Student: How does a binder grip a site that mixes aromatic rings with charges of both signs, much of it on loops? The target is a bacterial gamma-glutamylcyclotransferase family protein, and the starting design is a 69-residue minibinder.

Target: MPDDFAAMKLFVYGTLMRGMSRHRYLKQSRYLDAARLQAELYDLGRYPGIKAGSSFVMGELYEVDAQTLAQIDAVEDYKPDDEINSLYVRRLVEVTCMSDGRTTTAFAYFYNGPVHEHWRIAHGDYRRYYSSMRESSKKL

Starting binder: ELEIDEETWDAANRLYRRMVALSDEPFPPLRSEEGFARAYRFLRRAAERGELDERGLRVLRRMRRYLER

Folding the sequences together gives this model.
Amino acid sequence: MPDDFAAMKLFVYGTLMRGMSRHRYLKQSRYLDAARLQAELYDLGRYPGIKAGSSFVMGELYEVDAQTLAQIDAVEDYKPDDEINSLYVRRLVEVTCMSDGRTTTAFAYFYNGPVHEHWRIAHGDYRRYYSSMRESSKKL
Amino acid sequence: ELEIDEETWDAANRLYRRMVALSDEPFPPLRSEEGFARAYRFLRRAAERGELDERGLRVLRRMRRYLER
């Protein structure tokens, strides 16, 4: 039976994660698990982005409602009826849950602009990357 | 020292990322005021080569205002 409950899942890997600058948009959302997604992670300056690819990106999985998703669409400049002009595009993807290794379907935001390979975060972990970058800034 | 509004930062970053990706130059991501000045100089050279459209030239002029104050 279809569920009347409109529970949707969102995989986040950057500024929406716990302890990051945009996490407030998920304060009312239920944290489900740590997760990973097959994709490539890039440093875009003030925020990261992902492109389709064969590497892995570490992140967090949340249960979101439609209102929360619409707010995050606006934050990510995702235009569902004009994807070509969107900064990020939202896609439904398969992610691996770290607690049990099972896969589930979740939304994720893919950066829609060009990237340079020198911006790649090869290990796929923006929290680690961001922490490393902040430590370097604090030393002299 | 530069008080760059968020709209200008966003526009500058979008243009910068596009032009750096096309150039094969290993420029870093734009995140700081120091980087803003370097990004401006790079984009000005792109404009001199005719590589920016009207919207890009408008962004470049907005960036210049902050740097020539």

Tutor: Such a surface offers rings to cover, charges to pair and backbone groups to hydrogen-bond. The starting binder meets it with its first helix and the following loop. Every structure and binding effect here comes from computation, not measurement. Each trial modifies the incumbent, the best design so far.

Student: Is the binder variant with D24S, P26Q and R31Q predicted to strengthen or weaken binding?

Tutor: Predicted to weaken it greatly, with no reliable pose. Binder Arg31 forms a salt bridge with target Asp43, hydrogen-bonds to the backbone of target Gly45 and lies against target Met133. Neutral glutamine cannot keep that charge pairing. But binder Pro26 rests on target His118 and binder Asp24 grazes target His116, so the blame may be shared.

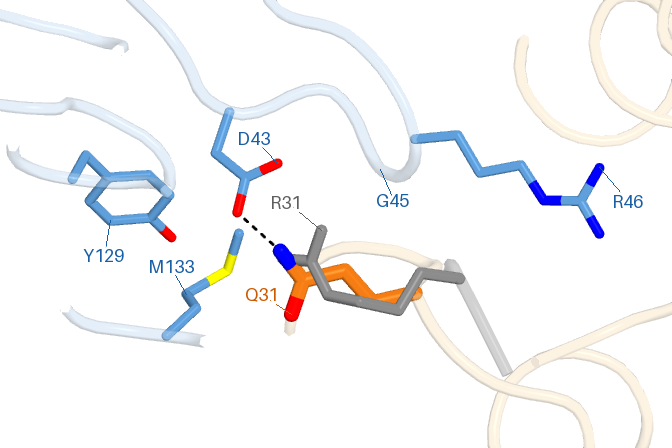
Binder R31Q near target Asp43, Gly45 and Met133, with the old side chain gray, the new one orange and target residues blue. In every panel, a dashed line is a polar contact in that particular model; the description keeps to bonds found in a majority of the models.

Student: Give me a call on M19V with V20A: keep, cut or indifferent?

Tutor: Cut; predicted binding worsens sharply and the pose becomes uncertain. Binder Met19 has no lasting target contact, while binder Val20 sits against target His116 and Trp119. Alanine offers those rings less surface, though this pair cannot show which replacement matters.

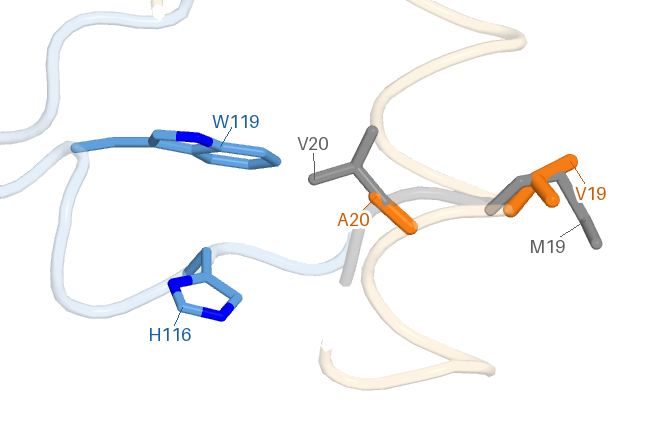
Binder V20A and M19V, with target His116 and Trp119.

Student: If the binder carried L30Q and R31S, would binding get stronger?

Tutor: No, it is predicted to weaken greatly, with no dependable placement. Binder Leu30 only brushes target residues 44 to 46. Serine lacks the reach and charge that binder Arg31 brings to target Asp43, which seems the likelier cause.

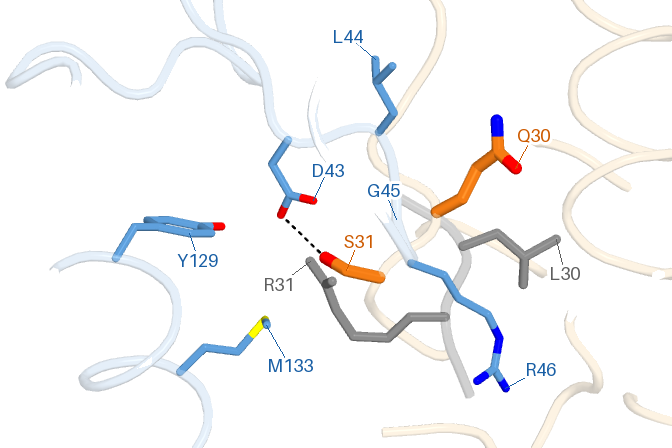
Binder R31S and L30Q, with target Asp43, Leu44, Gly45 and Arg46.

Student: Are R17M, R31F and S32T likely to make the binder stickier?

Tutor: No, it is predicted to be far less sticky, with no settled pose. Binder Arg17 lies against target Leu44, Tyr47, Tyr111 and Trp119, hydrogen-bonding to both tyrosines and the Leu44 backbone. Methionine keeps a greasy chain but cannot donate those bonds. Phenylalanine also removes the charge at binder position 31, while binder Ser32 has no regular contact to lose.

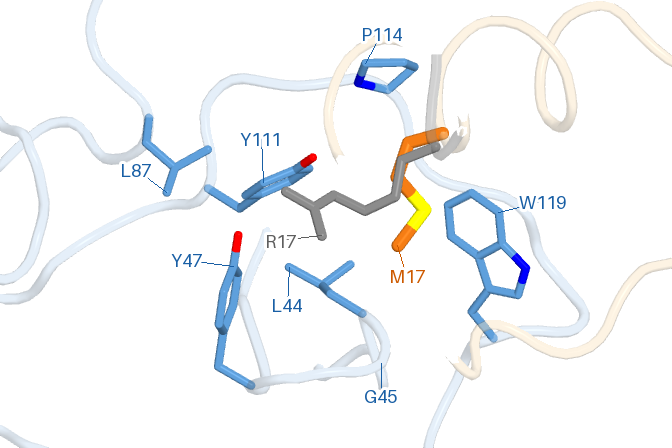
Binder R17M among target Leu44, Tyr47, Tyr111 and Trp119.

Student: Can I order D24N, F27E and P29Y without worrying about losing binding?

Tutor: No, predicted binding drops steeply and the pose is unresolved. Binder Phe27 hydrogen-bonds to target Trp119 through its backbone, and binder Pro29 nestles against target Asp43 and Trp119. Bulky tyrosine and a new charge may disturb this loop's fit. Binder Asp24 has only a marginal contact.

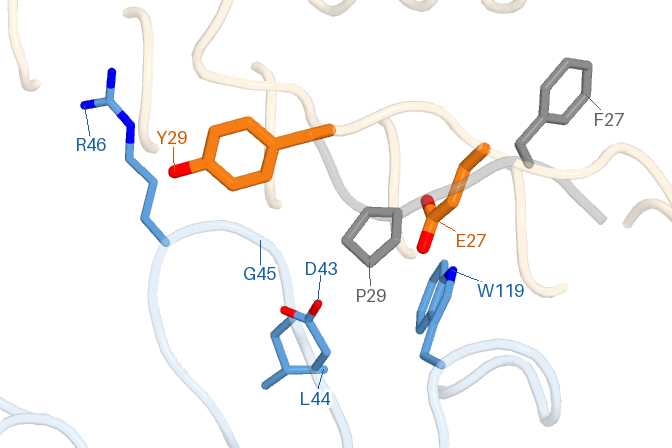
Binder P29Y and F27E laid onto the earlier design's pose, near target Asp43 and Trp119.

Student: What would you expect V20A alone to do to binding, if anything?

Tutor: Weaken it greatly, by prediction, leaving no trustworthy pose. So this replacement suffices without M19V. In this incumbent, valine's two methyl groups may help seat the helix against target His116 and Trp119.

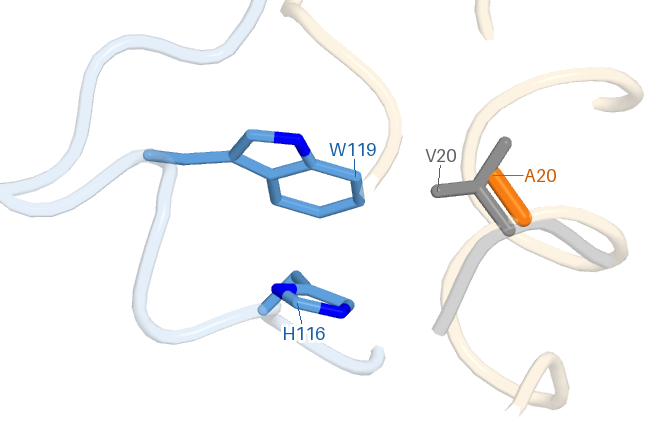
Binder V20A beside target His116 and Trp119.

Student: Is the variant with A21V and L67V predicted to strengthen or weaken binding?

Tutor: Predicted to strengthen it, and both replacements enter the incumbent. Binder Ala21 reaches only target Pro114, whereas valine also meets Val115, His116 and Trp119. Binder Asp24 gains a hydrogen bond to target His116, and the backbone of binder Pro26 gains one to target His118. Binder position 67 has no consistent target contact either way, so fuller nonpolar packing at 21 is the plausible cause, though it is not isolated.

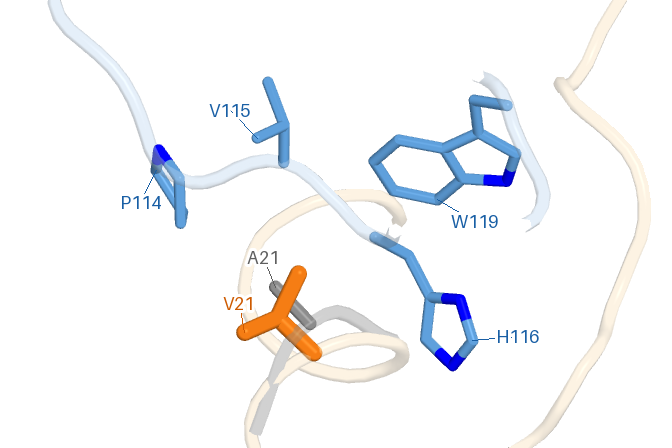
Binder A21V with target Pro114, Val115, His116 and Trp119.

Student: Your call on E6Y, R17N and P28Q: keep, cut or indifferent?

Tutor: Cut; computed binding is much worse, with no credible pose. In the incumbent, binder Glu6 forms a salt bridge with target Arg46, which tyrosine cannot do. Asparagine is probably too short to span binder Arg17's partners, target Leu44, Tyr47 and Tyr111. Binder Pro28 only skims target His118 and Trp119.

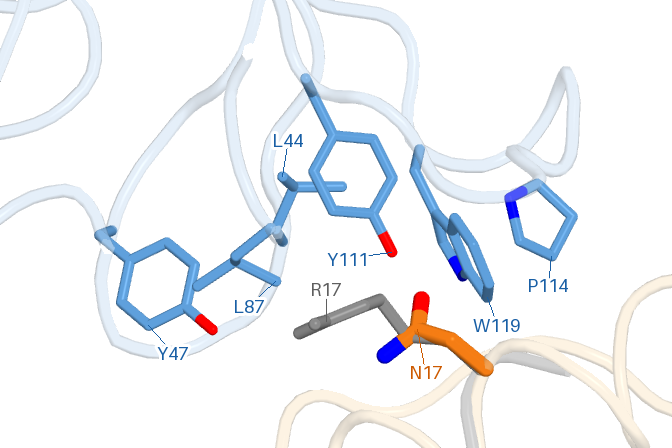
Binder R17N laid onto the earlier design's pose, near target Leu44, Tyr47 and Tyr111.

Student: If this incumbent carried V20A, would binding get stronger?

Tutor: No, it is predicted to weaken greatly again. This time there is a pose: alanine still touches target Trp119, as valine does, and binder Pro29 gains contact with target Leu44. The contacts do not explain the drop.

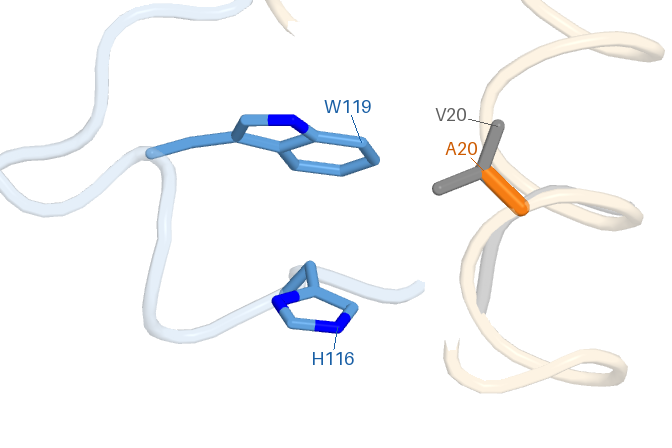
Binder V20A with target His116 and Trp119.

Student: Are R17A, L30N and R31T likely to make it stickier?

Tutor: No, far less sticky in the prediction, with no clear placement. Alanine cannot supply binder Arg17's hydrogen bonds, and threonine cannot replace binder Arg31's salt bridge to target Asp43. Losing both probably outweighs changing binder Leu30, which hardly meets the target.

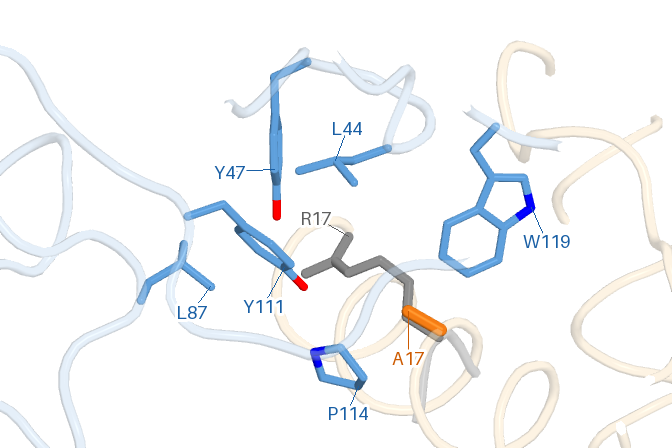
Binder R17A among target Leu44, Tyr47, Tyr111 and Trp119.

Student: Can I order V20T, V21S and P29I without risking binding?

Tutor: No, expect a large drop, with the pose in doubt. Binder Val20, Val21 and Pro29 all touch target Trp119. Two hydroxyls now enter a patch that nonpolar side chains cover, and isoleucine removes proline's restraint on the loop. Any of these could contribute.

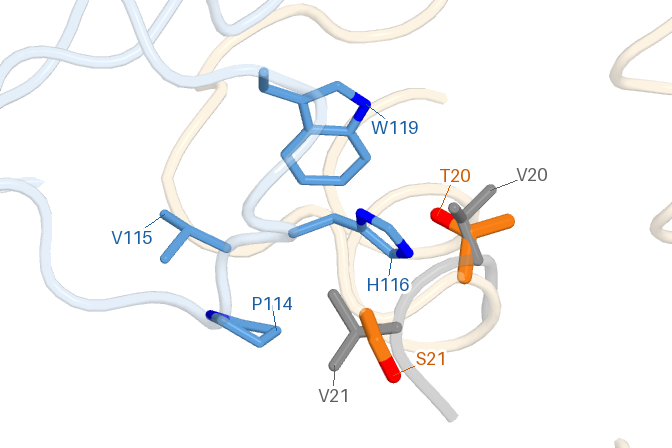
Binder V21S and V20T laid onto the earlier design's pose, with target Pro114, Val115, His116 and Trp119.

Student: What would you expect from R14V, D24S and L30Q?

Tutor: Much weaker predicted binding, and no convincing pose. Binder Arg14 pairs with target Asp77 and leans on target Leu87, but valine is short and uncharged. Serine may also miss the hydrogen bond from binder Asp24 to target His116. Binder Leu30 has little contact to give up.

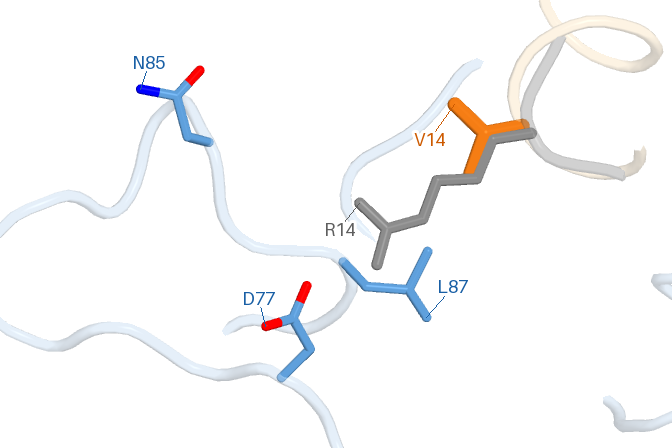
Binder R14V laid onto the earlier design's pose, near target Asp77, Asn85 and Leu87.

Student: Is the S23T variant predicted to strengthen or weaken binding?

Tutor: Predicted to strengthen it, so it becomes the incumbent. Neither serine nor threonine at this helix position keeps a target contact, and the backbone hydrogen bond from binder Pro26 to target His118 disappears. The contacts leave the gain unexplained.

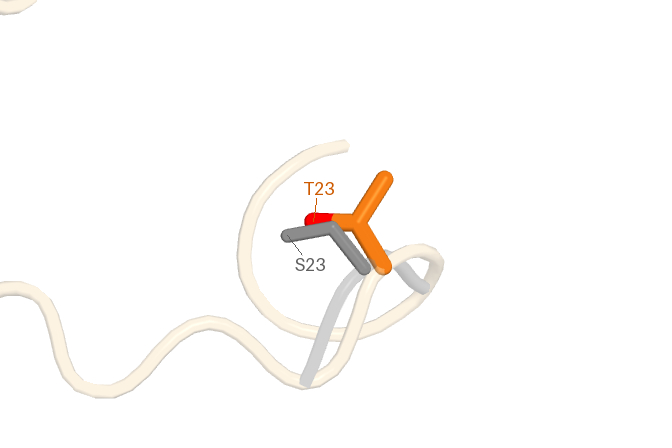
Binder S23T, with no target residue close enough to draw.

Student: Keep, cut or indifferent on R18F, V20A and L30P?

Tutor: Keep; predicted binding improves, and all three are carried forward. Binder Phe18 only grazes target Pro114, as arginine does, and binder Ala20 retains contact with target Trp119. The larger change is in the binder's loop. Phe27 and Pro28 now rest against target Leu140, which Pro30 also brushes, and the Pro26 backbone hydrogen-bonds to target Trp119. Binder Glu25 loses its backbone bond to target His116, and binder Pro29 leaves target Asp43.

Proline may stiffen the loop into a useful shape, but no replacement here is isolated. Since V20A alone is predicted to hurt earlier incumbents, either its cost depends on its surroundings or its companions outweigh it.

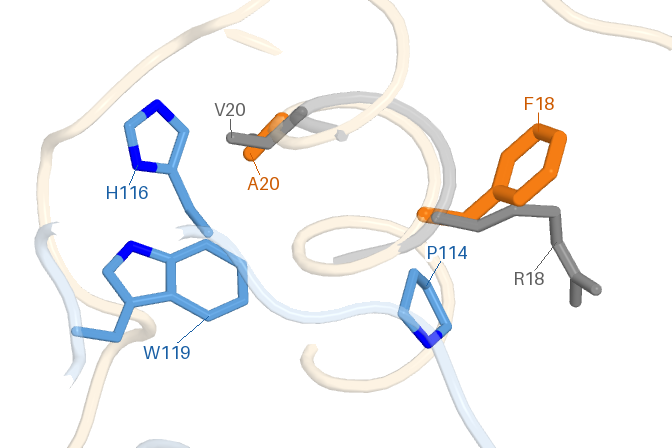
Binder V20A and R18F, with target Pro114, His116 and Trp119.

Student: If the binder carried P29E and P30E, would binding get stronger?

Tutor: No, it is predicted to weaken greatly, without a reliable pose. Binder Pro29 fits against target Leu44 and Trp119, and binder Pro30 lightly touches target Gly45, Arg46 and Leu140. Two glutamates probably loosen the loop, and they bring negative charge near target Asp43.

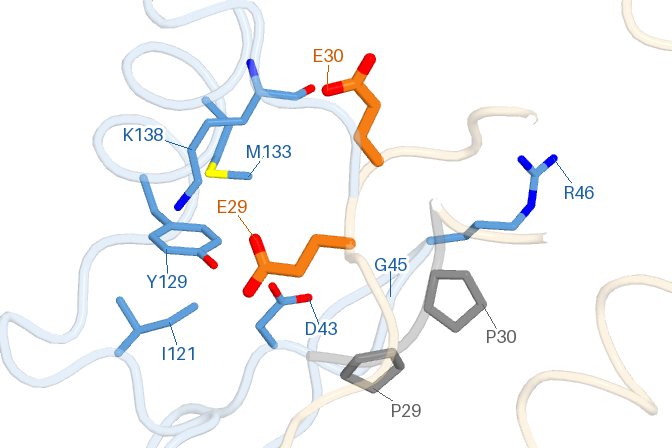
Binder P29E and P30E laid onto the earlier design's pose, near target Asp43, Gly45 and Arg46.

Student: Are E6D, W9K and P30E likely to make it stickier?

Tutor: No, predicted binding falls sharply and the placement is uncertain. Target Arg46 pairs with binder Glu6 and lies against binder Trp9. Aspartate shortens the acid's reach, while lysine swaps a ring suited to arginine for a like charge. Losing binder Pro30 may add to the cost.

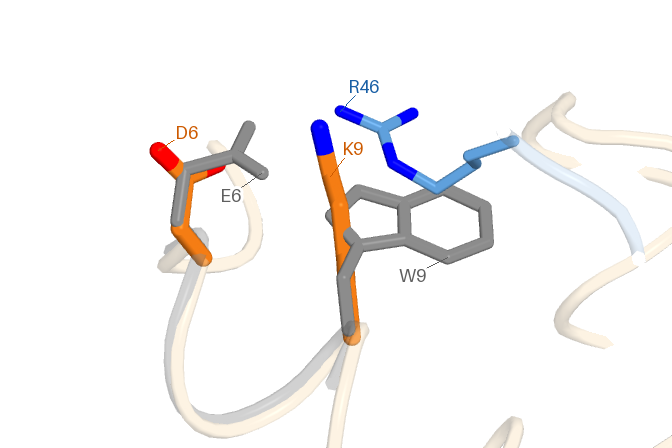
Binder E6D and W9K laid onto the earlier design's pose, beside target Arg46.

Student: Which design comes out best overall?

Tutor: The one carrying R18F, V20A, A21V, S23T, L30P and L67V. Its predicted binding is far better than the start's, and its modelled interface is confident.

Final binder: ELEIDEETWDAANRLYRFMAVLTDEPFPPPRSEEGFARAYRFLRRAAERGELDERGLRVLRRMRRYVER

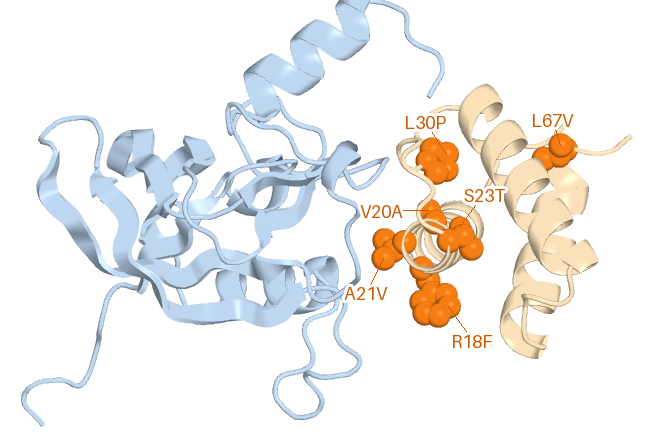
The whole final complex, with the target pale blue, the binder pale orange and side chains that differ from the start as orange spheres.

Student: What does this target want from a binder?

Tutor: The predictions favor long, positive side chains at three binder positions: Arg17 for target Tyr47, Tyr111 and the Leu44 backbone, Arg31 for target Asp43 and Gly45, and Arg14 for target Asp77. Target Arg46 suits an acid and an aromatic ring, binder Glu6 and Trp9.

They also favor compact nonpolar residues at binder positions 20 and 21 against target Trp119, with Val21 reaching target Pro114 through His116 and binder Asp24 bonding to that histidine. A proline-rich binder loop follows, offering backbone hydrogen bonds to target Trp119 and covering target Leu140. In the final model, binder Arg31 and Ser32 also bond to the Leu140 backbone, while binder Glu34 and Arg38 meet target Lys139.

They argue against removing the three arginines, putting polar groups at binder 20 and 21, placing acids in the loop at 27, 29 or 30, or shrinking Val20 on its own. Most of that evidence comes from combined replacements, so it supports the overall pattern more firmly than any single position.